# Changing an antibody against a Cohnella DUF3906 protein, step by step

The target is a DUF3906 family protein from Cohnella, possibly a single domain of it: MFLYKLEVALEDKTVFMIVMGDSDEEVMNEAESHLSKYFVVPPKVREIVLVEKKRANKGAAYVLDRD

The starting antibody Fv, with heavy (HC) and light (LC) chains each numbered sequentially: VH: QVQLQESGPGLVKPSETLSLTCTVSGGSISSRSWTWIRQPPGKGLEWIGYIDDDGDTKYNPSLKSRVTISVDTSKSQFSLKLSSVTAADTAVYYCATEGEDDGYVQPLIGVWGHGTTVTVSS VL: DIQMTQSPSSVSASVGDRVTITCRASQGIYTSLAWYQQKPGKAPKLLIYAAKKLQSGVPSRFSGSGSGTDFTLTISSLQPEDFATYYCQQSFYKVITFGQGTKVEIK

In silico complex, binder last:
Amino acid sequence: MFLYKLEVALEDKTVFMIVMGDSDEEVMNEAESHLSKYFVVPPKVREIVLVEKKRANKGAAYVLDRD
Amino acid sequence: QVQLQESGPGLVKPSETLSLTCTVSGGSISSRSWTWIRQPPGKGLEWIGYIDDDGDTKYNPSLKSRVTISVDTSKSQFSLKLSSVTAADTAVYYCATEGEDDGYVQPLIGVWGHGTTVTVSS
Amino acid sequence: DIQMTQSPSSVSASVGDRVTITCRASQGIYTSLAWYQQKPGKAPKLLIYAAKKLQSGVPSRFSGSGSGTDFTLTISSLQPEDFATYYCQQSFYKVITFGQGTKVEIK
């Protein structure tokens, strides 16, 4: 089980997504689904970049520095 | 740095079970996935399978019915069993594990053992 | 299963040459690709992971690029120790697959 940090480039902005999964395939497939559920209109995705991946052990975290 | 060493018999008879052990030193066997790869003489690399840190396994579909990978954390070892071997199973067998975490995507196959040659011959 | 196809199968080159090896995935794998170097009688050594991330201790003359289905390993100025066989490997799917290899030989 891994904790992933994704950078998702949309048509007009970039979002970061934190997601847990057992494989890159699982996480990338779920990423677009999460975007579709979050936004009223499913956004156009230009690129998804796997920024970081680490074991999802107790205490694992990512610090997201705004801006 | 984690170090890996394969061990086991170098000669196995057809139809028998190939059994290899990978001994782990210089790091923890816990919280890692462990991989077996093989290379037939003069040919490319073939992934056999892995065991994840929670004990889940994934195997190459072409070998799945004959392969078992297991871990013994008390001995810092993980093992490969390949049943019903034929001459086609003659290869150098490598064990491998994840690379070091440097704040980027951690590679699943980053550190390799030295390899051990297994010959299947009657 | 995802197939990884390398091109060329071999390349003959001189010290100082720029060498380019390509790898094509049969399906999109984003950047979940690694490159390995193997010398005769030795275990493979990781060079590049995540398509373009250089492994610690690997010389900067090695670089990787690409995403999706088309990937490239480049050696900017070939050195004597770089004559070896190179493999790409995808880790996007749980079923791991390697390319068939590209042998870099002295001209």
């Amino acid at each position: 089980m891994f904790l992933y940090k994704l950078e998702v480039a949309l048509e007009d902005k970039t979002v970061f997504m934190i997601v847990m999964g057992d494989s890159d395939e699982e996480v990338m497939n779920e990423a677009e689904s999460h975007l579709s559920k979050y936004f009223v209109v499913p956004p156009k995705v230009r690129e998804i970049v796997l920024v970081e991946k680490k074991r999802a052990n107790k205490g694992a975290a990512y610090v997201l520095d705004r801006d | 740095q984690v170090q890996l060493q394969e061990s086991g018999p170098g000669l196995v008879k057809p139809s028998e079970t190939l059994s290899l052990t990978c001994t782990v030193s210089g790091g923890s066997i816990s919280s890692r996935s462990w991989t077996w790869i093989r290379q037939p003489p003069g040919k490319g690399l073939e992934w056999i399978g892995y065991i994840d840190d929670d004990g889940d396994t994934k195997y190459n579909p072409s070998l799945k019915s004959r392969v078992t990978i297991s871990v013994d954390t008390s001995k810092s070892q993980f093992s490969l069993k390949l049943s019903s071997v034929t001459a086609a199973d003659t290869a150098v067998y490598y064990c491998a594990t994840e690379g070091e975490d440097d704040g980027y995507v951690q590679p699943l196959i980053g550190v390799w053992g030295h390899g051990t040659t297994v010959t299947v011959s009657s | 299963d995802i197939q990884m196809t390398q091109s060329p199968s071999s390349v003959s080159a001189s010290v100082g040459d720029r060498v380019t090896i390509t790898c094509r995935a049969s399906q999109g794998i984003y950047t979940s690709l690694a490159w390995y170097q193997q010398k005769p009688g030795k275990a493979p050594k990781l060079l590049i992971y995540a398509a373009k991330k250089l492994q610690s201790g690997v010389p900067s003359r090695f670089s990787g690029s690409g995403s999706g289905t088309d990937f490239t390993l480049t050696i900017s100025s070939l050195q004597p120790e770089d004559f070896a066989t190179y493999y790409c490997q995808q880790s996007f799917y749980k079923v791991i697959t390697f390319g068939q290899g590209t042998k870099v030989e002295i001209k």

All structures and binding effects described here are computed predictions, not laboratory measurements.

## Step 1: HC E98T

With HC E98T, predicted affinity falls sharply. Glu98, in CDR-H3, forms a salt bridge with target Arg55, and the threonine variant has no reliable bound structure. Threonine is short and uncharged, so losing that ion pair is the likely cause. Glu98 stays.

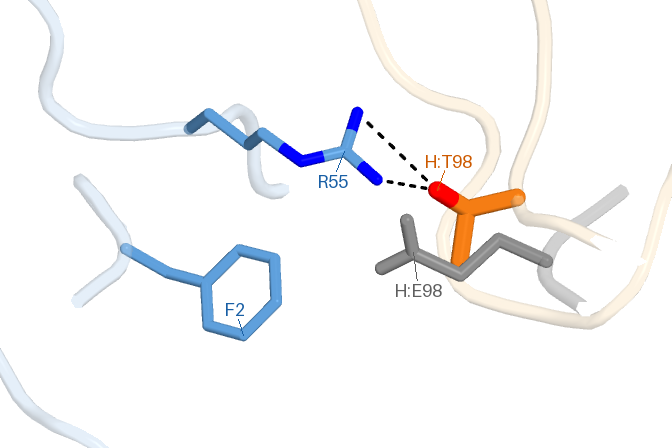
HC E98T beside target Phe2 and Arg55, with the old side chain in gray, the new one in orange and target residues in blue. Throughout, dashed lines are the polar contacts of just the one model drawn; some don't hold up in repeat predictions, and the text doesn't count them.

## Step 2: HC S31R, HC D53Y and LC F92T

Together, HC S31R, HC D53Y and LC F92T score far below the starting design. Originally, the Ser31 backbone hydrogen-bonds to target Arg55, and Asp53 forms a salt bridge with it. Phe92 lies against target Asp24, Glu25 and Met28. The variant cannot be placed with confidence. Adding positive charge near an arginine, removing an acid and losing a ring could each hurt, but their effects cannot be separated.

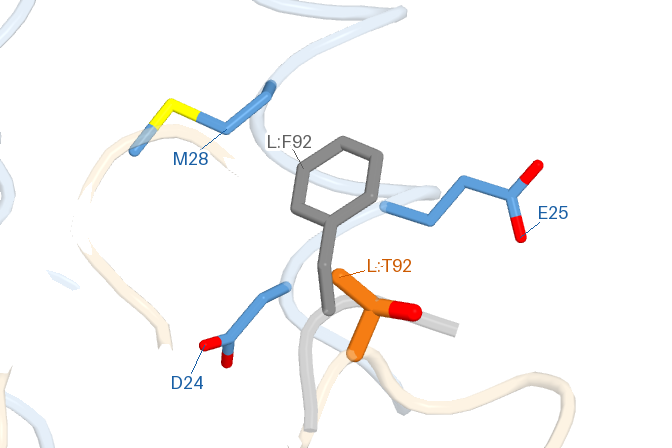
LC F92T laid onto the earlier pose, with target Asp24, Glu25 and Met28.

## Step 3: HC V105S

Computed binding goes up with HC V105S. Val105 in CDR-H3 rests on target Leu50 and Lys53, whereas serine only grazes target Val51, Glu52 and Lys53. Its neighbors engage instead: HC Asp101 meets target Lys54, while HC Tyr104 packs against target Glu52 and makes a backbone hydrogen bond to target Tyr62. HC Asp53 stops packing on target Arg55 but keeps the salt bridge.

The smaller, unbranched residue may let the loop settle better along the target's strand. This becomes the best design so far.

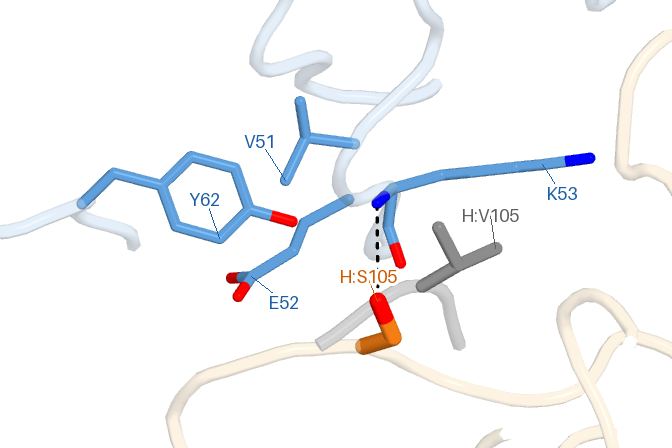
HC V105S with the old binder laid onto the new pose, near target Val51, Glu52, Lys53 and Tyr62.

## Step 4: HC Y104R, HC Q106Y and LC F92R

The combination of HC Y104R, HC Q106Y and LC F92R is predicted to bind much worse, and is dropped. Besides Tyr104 and Phe92, it replaces Gln106, which packs on target Lys54 and hydrogen-bonds to the backbone of target Lys53 and Arg55. No dependable complex emerges. Both CDR-H3 and CDR-L3 are disturbed, so no single change can be blamed.

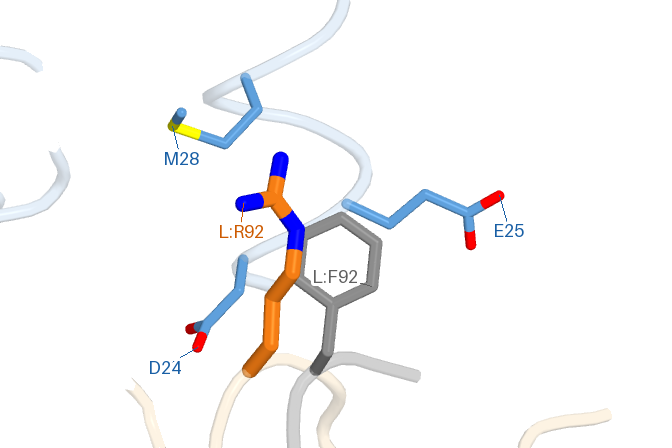
LC F92R laid onto the earlier pose, with target Asp24, Glu25 and Met28.

## Step 5: HC G103D

HC G103D scores below the best design so far. Gly103 only brushes target Lys54, Ala61 and Tyr62, and aspartate finds no lasting partner. Nearby, HC Asp101 leaves target Lys54, and HC Tyr104 and Gln106 lose their backbone hydrogen bonds to target Tyr62 and Lys53, respectively. Glycine probably permits a loop shape that aspartate disfavors, and it is retained.

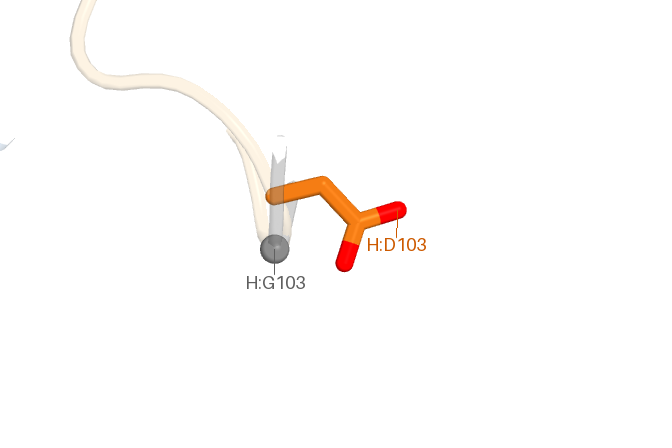
HC G103D with the old binder laid onto the new pose, and no target residue close enough to draw.

## Step 6: HC R32L, HC Q106I and LC K94D

Predicted affinity falls steeply under HC R32L, HC Q106I and LC K94D. HC position 32 hardly reaches target Arg55 either way. Ile106 packs on target Phe2, Lys54 and Arg55, but lacks glutamine's side-chain hydrogen bond. Lys94 lies against target Asp22 and Ser23, whereas Asp94 puts a negative charge near target Glu25. HC Asp52 also loses its salt bridge to target Arg55.

Poorer charge matching plausibly outweighs the added packing, though no change is isolated. None is kept.

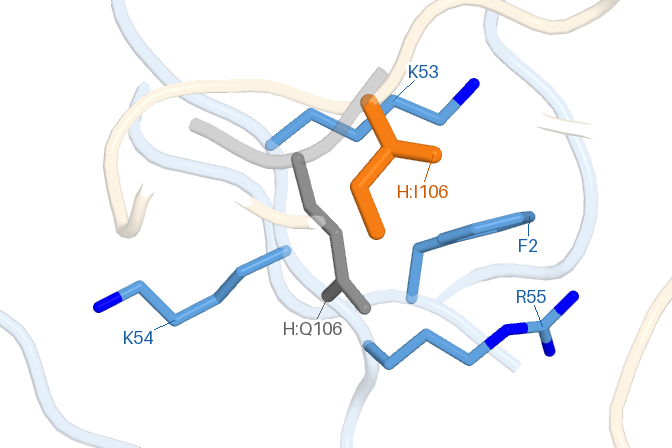
HC Q106I with target Phe2, Lys53, Lys54 and Arg55.

## Step 7: LC Y30I

By the score, LC Y30I is inferior to the best design so far. Tyrosine and isoleucine both contact target Met28 from CDR-L1, and the only lost contact is a distant one, between HC Asp101 and target Lys54. The contacts do not explain the decline well, although a flat ring may suit methionine better than a branched chain does. Tyr30 remains.

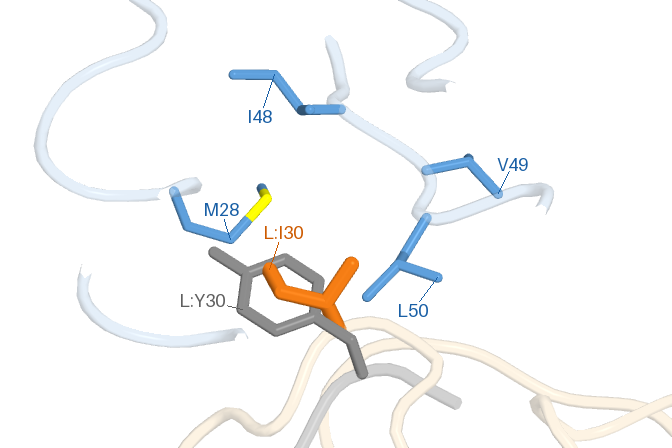
LC Y30I near target Met28, Ile48, Val49 and Leu50.

## Step 8: HC D53S, HC E98K and HC Q106P

Computed binding goes far down when HC D53S, HC E98K and HC Q106P are combined. Asp53 and Glu98 both pair with target Arg55, so this removes one acid and reverses the other's charge. Proline also lacks the backbone NH that could help position 106 bond to the target's strand. The binding mode becomes uncertain, and the set is discarded. Step 1 suggests that losing Glu98 could suffice.

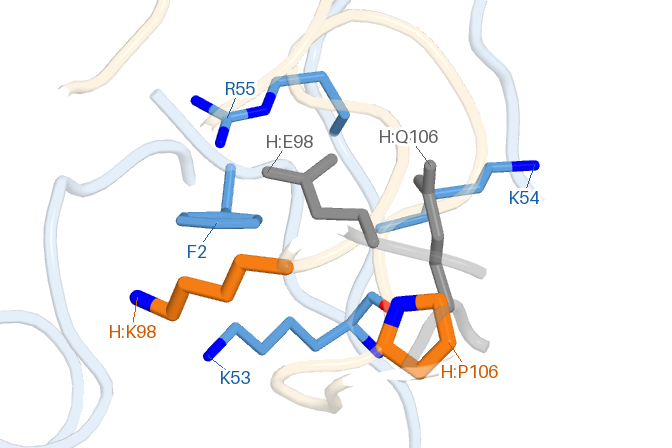
HC Q106P and E98K laid onto the earlier pose, with target Phe2, Lys53, Lys54 and Arg55.

## Step 9: LC Y93S

Predicted affinity rises with LC Y93S. Tyr93 in CDR-L3 presses against target Glu25, while serine scarcely reaches it, and no new contact accounts for the gain. Perhaps a small, neutral side chain leaves the glutamate more room and more access to water. Ser93 is carried forward in the best design so far.

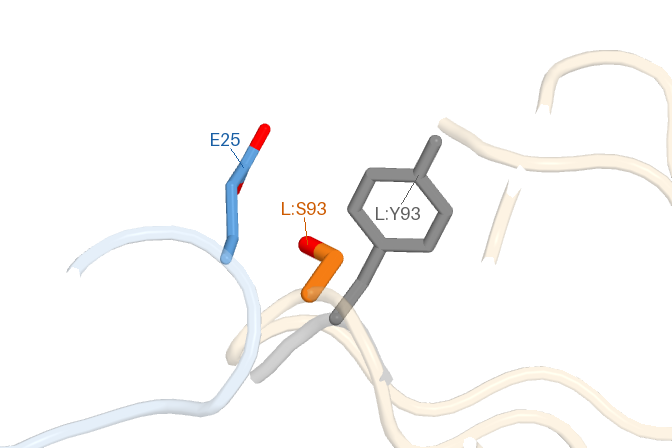
LC Y93S beside target Glu25.

## Step 10: LC S91D

LC S91D leaves computed binding about level. Ser91 makes only glancing contact with target Asp24, and aspartate brings a like charge close to it. Across the interface, HC Gly103 and Tyr104 lose backbone hydrogen bonds to target Lys54 and Tyr62, respectively, and HC Gln106 stops packing on Lys54. The contacts do not show why this costs so little. The change is not adopted here.

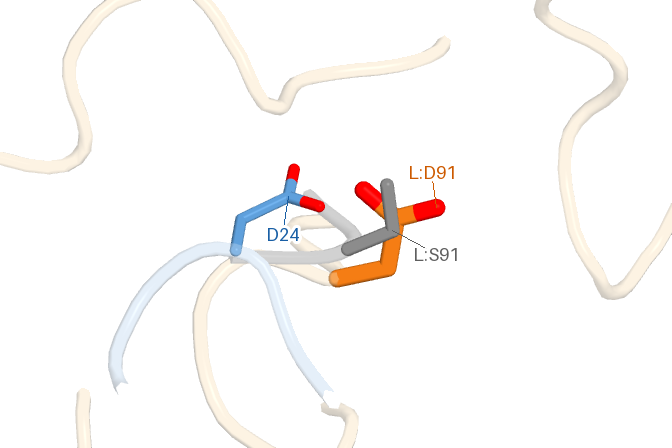
LC S91D beside target Asp24.

## Step 11: HC D102S, HC P107G and LC S91D

The variant with HC D102S, HC P107G and LC S91D is predicted to bind better. Neither HC position holds a steady target contact before or after, and Asp91 again sits near target Asp24. The rest of CDR-H3 rearranges: Tyr104 now also packs on target Lys54 and Tyr62, and Ser105 reaches target Phe2. Backbone hydrogen bonds from HC Gly103, Tyr104 and Gln106 are lost.

Since S91D alone makes little difference, the gain probably involves one or both HC changes, perhaps by freeing the loop to pack differently. All three enter the best design so far.

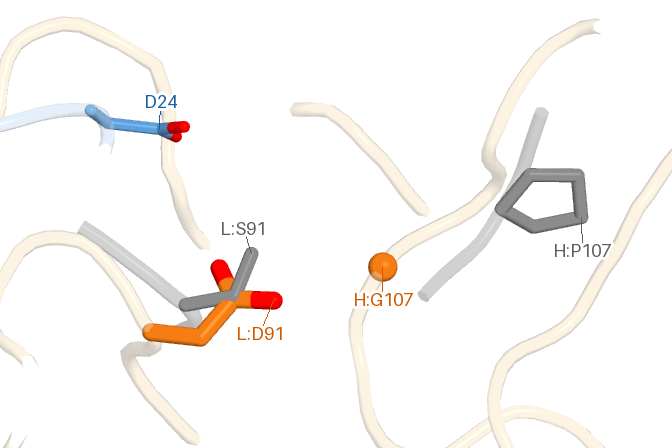
LC S91D and HC P107G, with target Asp24.

## Step 12: HC S31Y

With HC S31Y, predicted affinity is essentially unchanged. Ser31 in CDR-H1 now hydrogen-bonds to target Asn57. Tyrosine packs against that residue instead and makes a backbone hydrogen bond to target Arg55. The exchange looks roughly even, and serine stays.

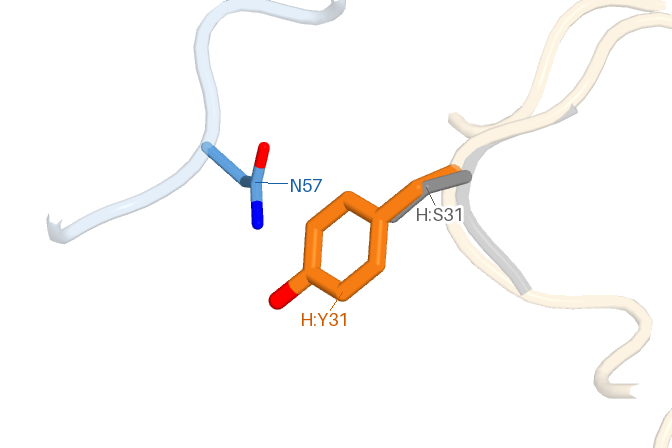
HC S31Y beside target Asn57.

## Step 13: LC Y30M

Computed binding goes down with LC Y30M. Methionine keeps the contact with target Met28 and adds one with target Leu50, yet the extra reach does not pay. As isoleucine also falls short, this site seems to prefer tyrosine's rigid ring to a nonaromatic hydrophobic chain. Tyr30 is kept.

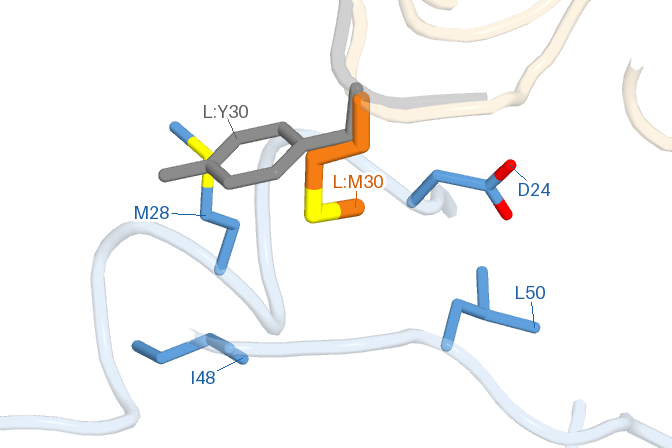
LC Y30M among target Asp24, Met28, Ile48 and Leu50.

## Step 14: LC S93E

LC S93E is far inferior by the score. Where serine skims target Glu25, glutamate packs on target Ser23 and Asp24 and hydrogen-bonds with target Asp24, Glu25 and Lys53. However, its charge lies close to both target acids, and the antibody shifts. HC Asp54 gains a salt bridge to target Arg55, but HC Glu98 loses its own, and HC Tyr104 leaves target Glu52.

Repulsion and the displaced pose probably outweigh the new bonds. The change is rejected.

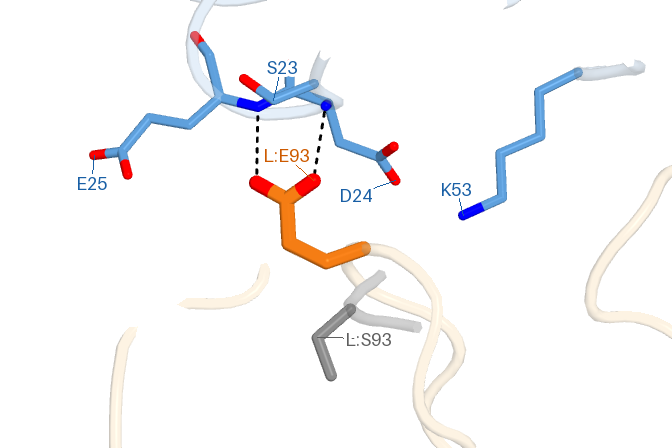
LC S93E with the old binder laid onto the new pose, near target Ser23, Asp24, Glu25 and Lys53.

## Step 15: LC F92L

On its own, LC F92L makes predicted affinity fall drastically. Phe92 covers target Asp24, Glu25 and Met28 and shares a backbone hydrogen bond with Glu25. With leucine, no convincing bound arrangement is found. Hydrophobicity alone is apparently insufficient, and the broad ring may be what seats CDR-L3 on this helix. Phe92 stays.

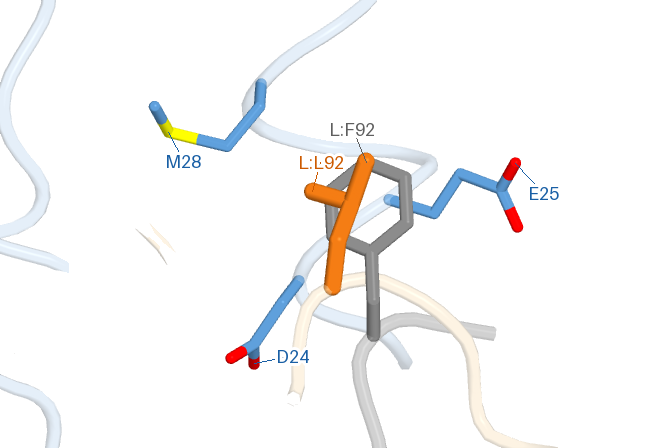
LC F92L with target Asp24, Glu25 and Met28.

## Step 16: HC Y104K

HC Y104K scores about the same as the best design so far. Tyrosine packs on target Glu52, Lys54 and Tyr62, while lysine contacts only Glu52 but forms a salt bridge with it. The ion pair seems to make up for the lost packing. With no clear gain, tyrosine remains.

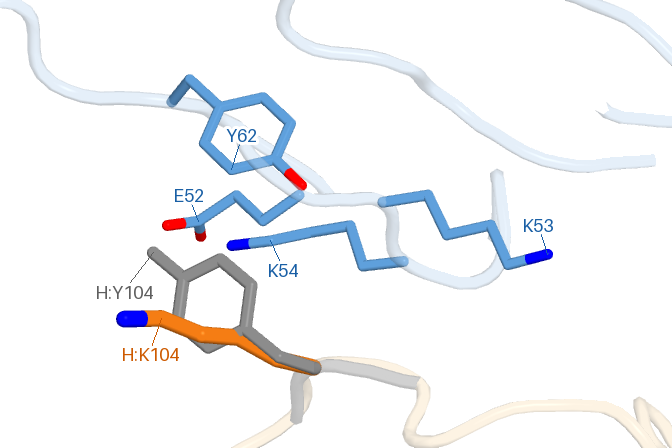
HC Y104K with target Glu52, Lys53, Lys54 and Tyr62.

## Step 17: LC S93D

The LC S93D variant is predicted to bind worse, and is set aside. Aspartate sits more closely against target Glu25 than serine does, and LC Phe92 loses its contact with target Met28. Taken with tyrosine and glutamate, this suggests that position 93 does best when small and uncharged, where it may leave its neighbor's packing undisturbed.

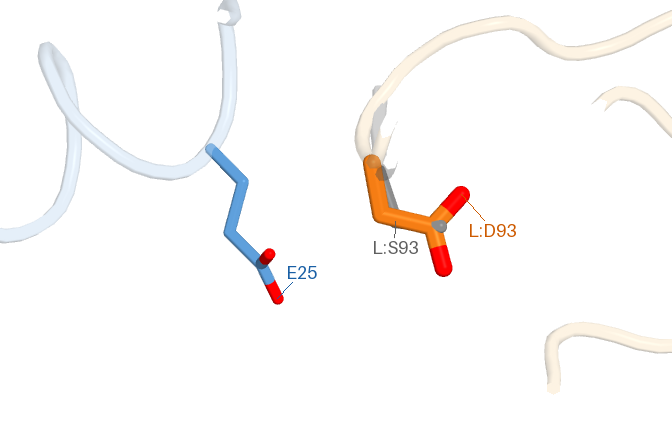
LC S93D beside target Glu25.

## Step 18: HC R32D, HC E98L and LC F92R

HC R32D, HC E98L and LC F92R together score far below the best design so far, and are not kept. Arg32 is only marginally in contact with target Arg55, but Glu98 pairs with it and packs on target Phe2, while Phe92 rests on the target's helix. The variant has no trustworthy pose. That fits the single changes at HC 98 and LC 92, though it says little about R32D.

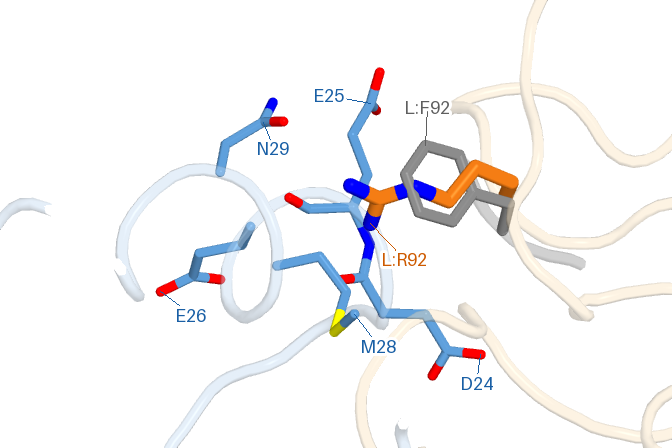
LC F92R laid onto the earlier pose, with target Asp24, Glu25, Glu26, Met28 and Asn29.

## The final design and what the target favors

The overall best comes from step 11 and carries HC D102S, V105S and P107G with LC S91D and Y93S. It is predicted to bind far better than the starting design, with a confidently modelled interface.

Its sequence is: VH: QVQLQESGPGLVKPSETLSLTCTVSGGSISSRSWTWIRQPPGKGLEWIGYIDDDGDTKYNPSLKSRVTISVDTSKSQFSLKLSSVTAADTAVYYCATEGEDSGYSQGLIGVWGHGTTVTVSS VL: DIQMTQSPSSVSASVGDRVTITCRASQGIYTSLAWYQQKPGKAPKLLIYAAKKLQSGVPSRFSGSGSGTDFTLTISSLQPEDFATYYCQQDFSKVITFGQGTKVEIK

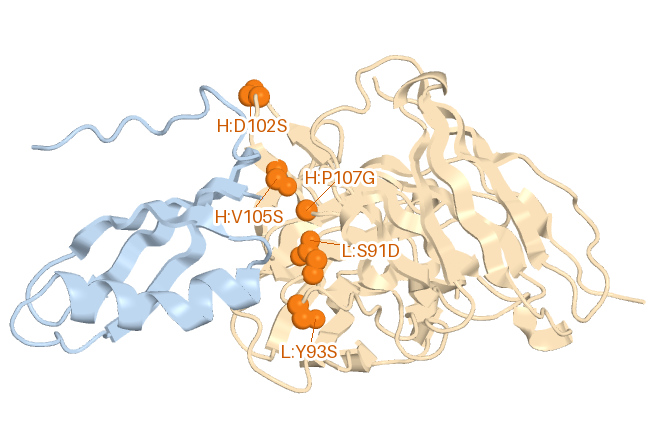
The final complex, with the target in pale blue, the binder in pale orange and side chains that differ from the start as orange spheres.

The predictions favor acidic side chains around target Arg55, supplied by HC Asp52, Asp53 and Glu98. The evidence is strongest for Glu98, the only one changed alone.

At the target helix bearing Asp24, Glu25 and Met28, they favor aromatic rings: phenylalanine at LC 92 and, less critically, tyrosine at LC 30. LC Ser32 adds a hydrogen bond to target Asp24, and LC Lys94 lies against target Asp22 and Ser23. LC 93 does best small and neutral.

Along the target's Glu52 to Lys54 strand, the predictions favor a CDR-H3 with glycine at 103 and serine at 105, the latter sharing a backbone hydrogen bond with target Lys53. Either tyrosine or lysine suits HC 104. Ser102 and Gly107 are supported only as part of a combination.

The predictions argue against removing HC Glu98, replacing either LC ring with a nonaromatic side chain, or putting an acid at HC 103 or LC 93, although one is tolerated at LC 91. Extra contacts alone are a poor guide here, since both single changes that raise predicted affinity make a side chain smaller.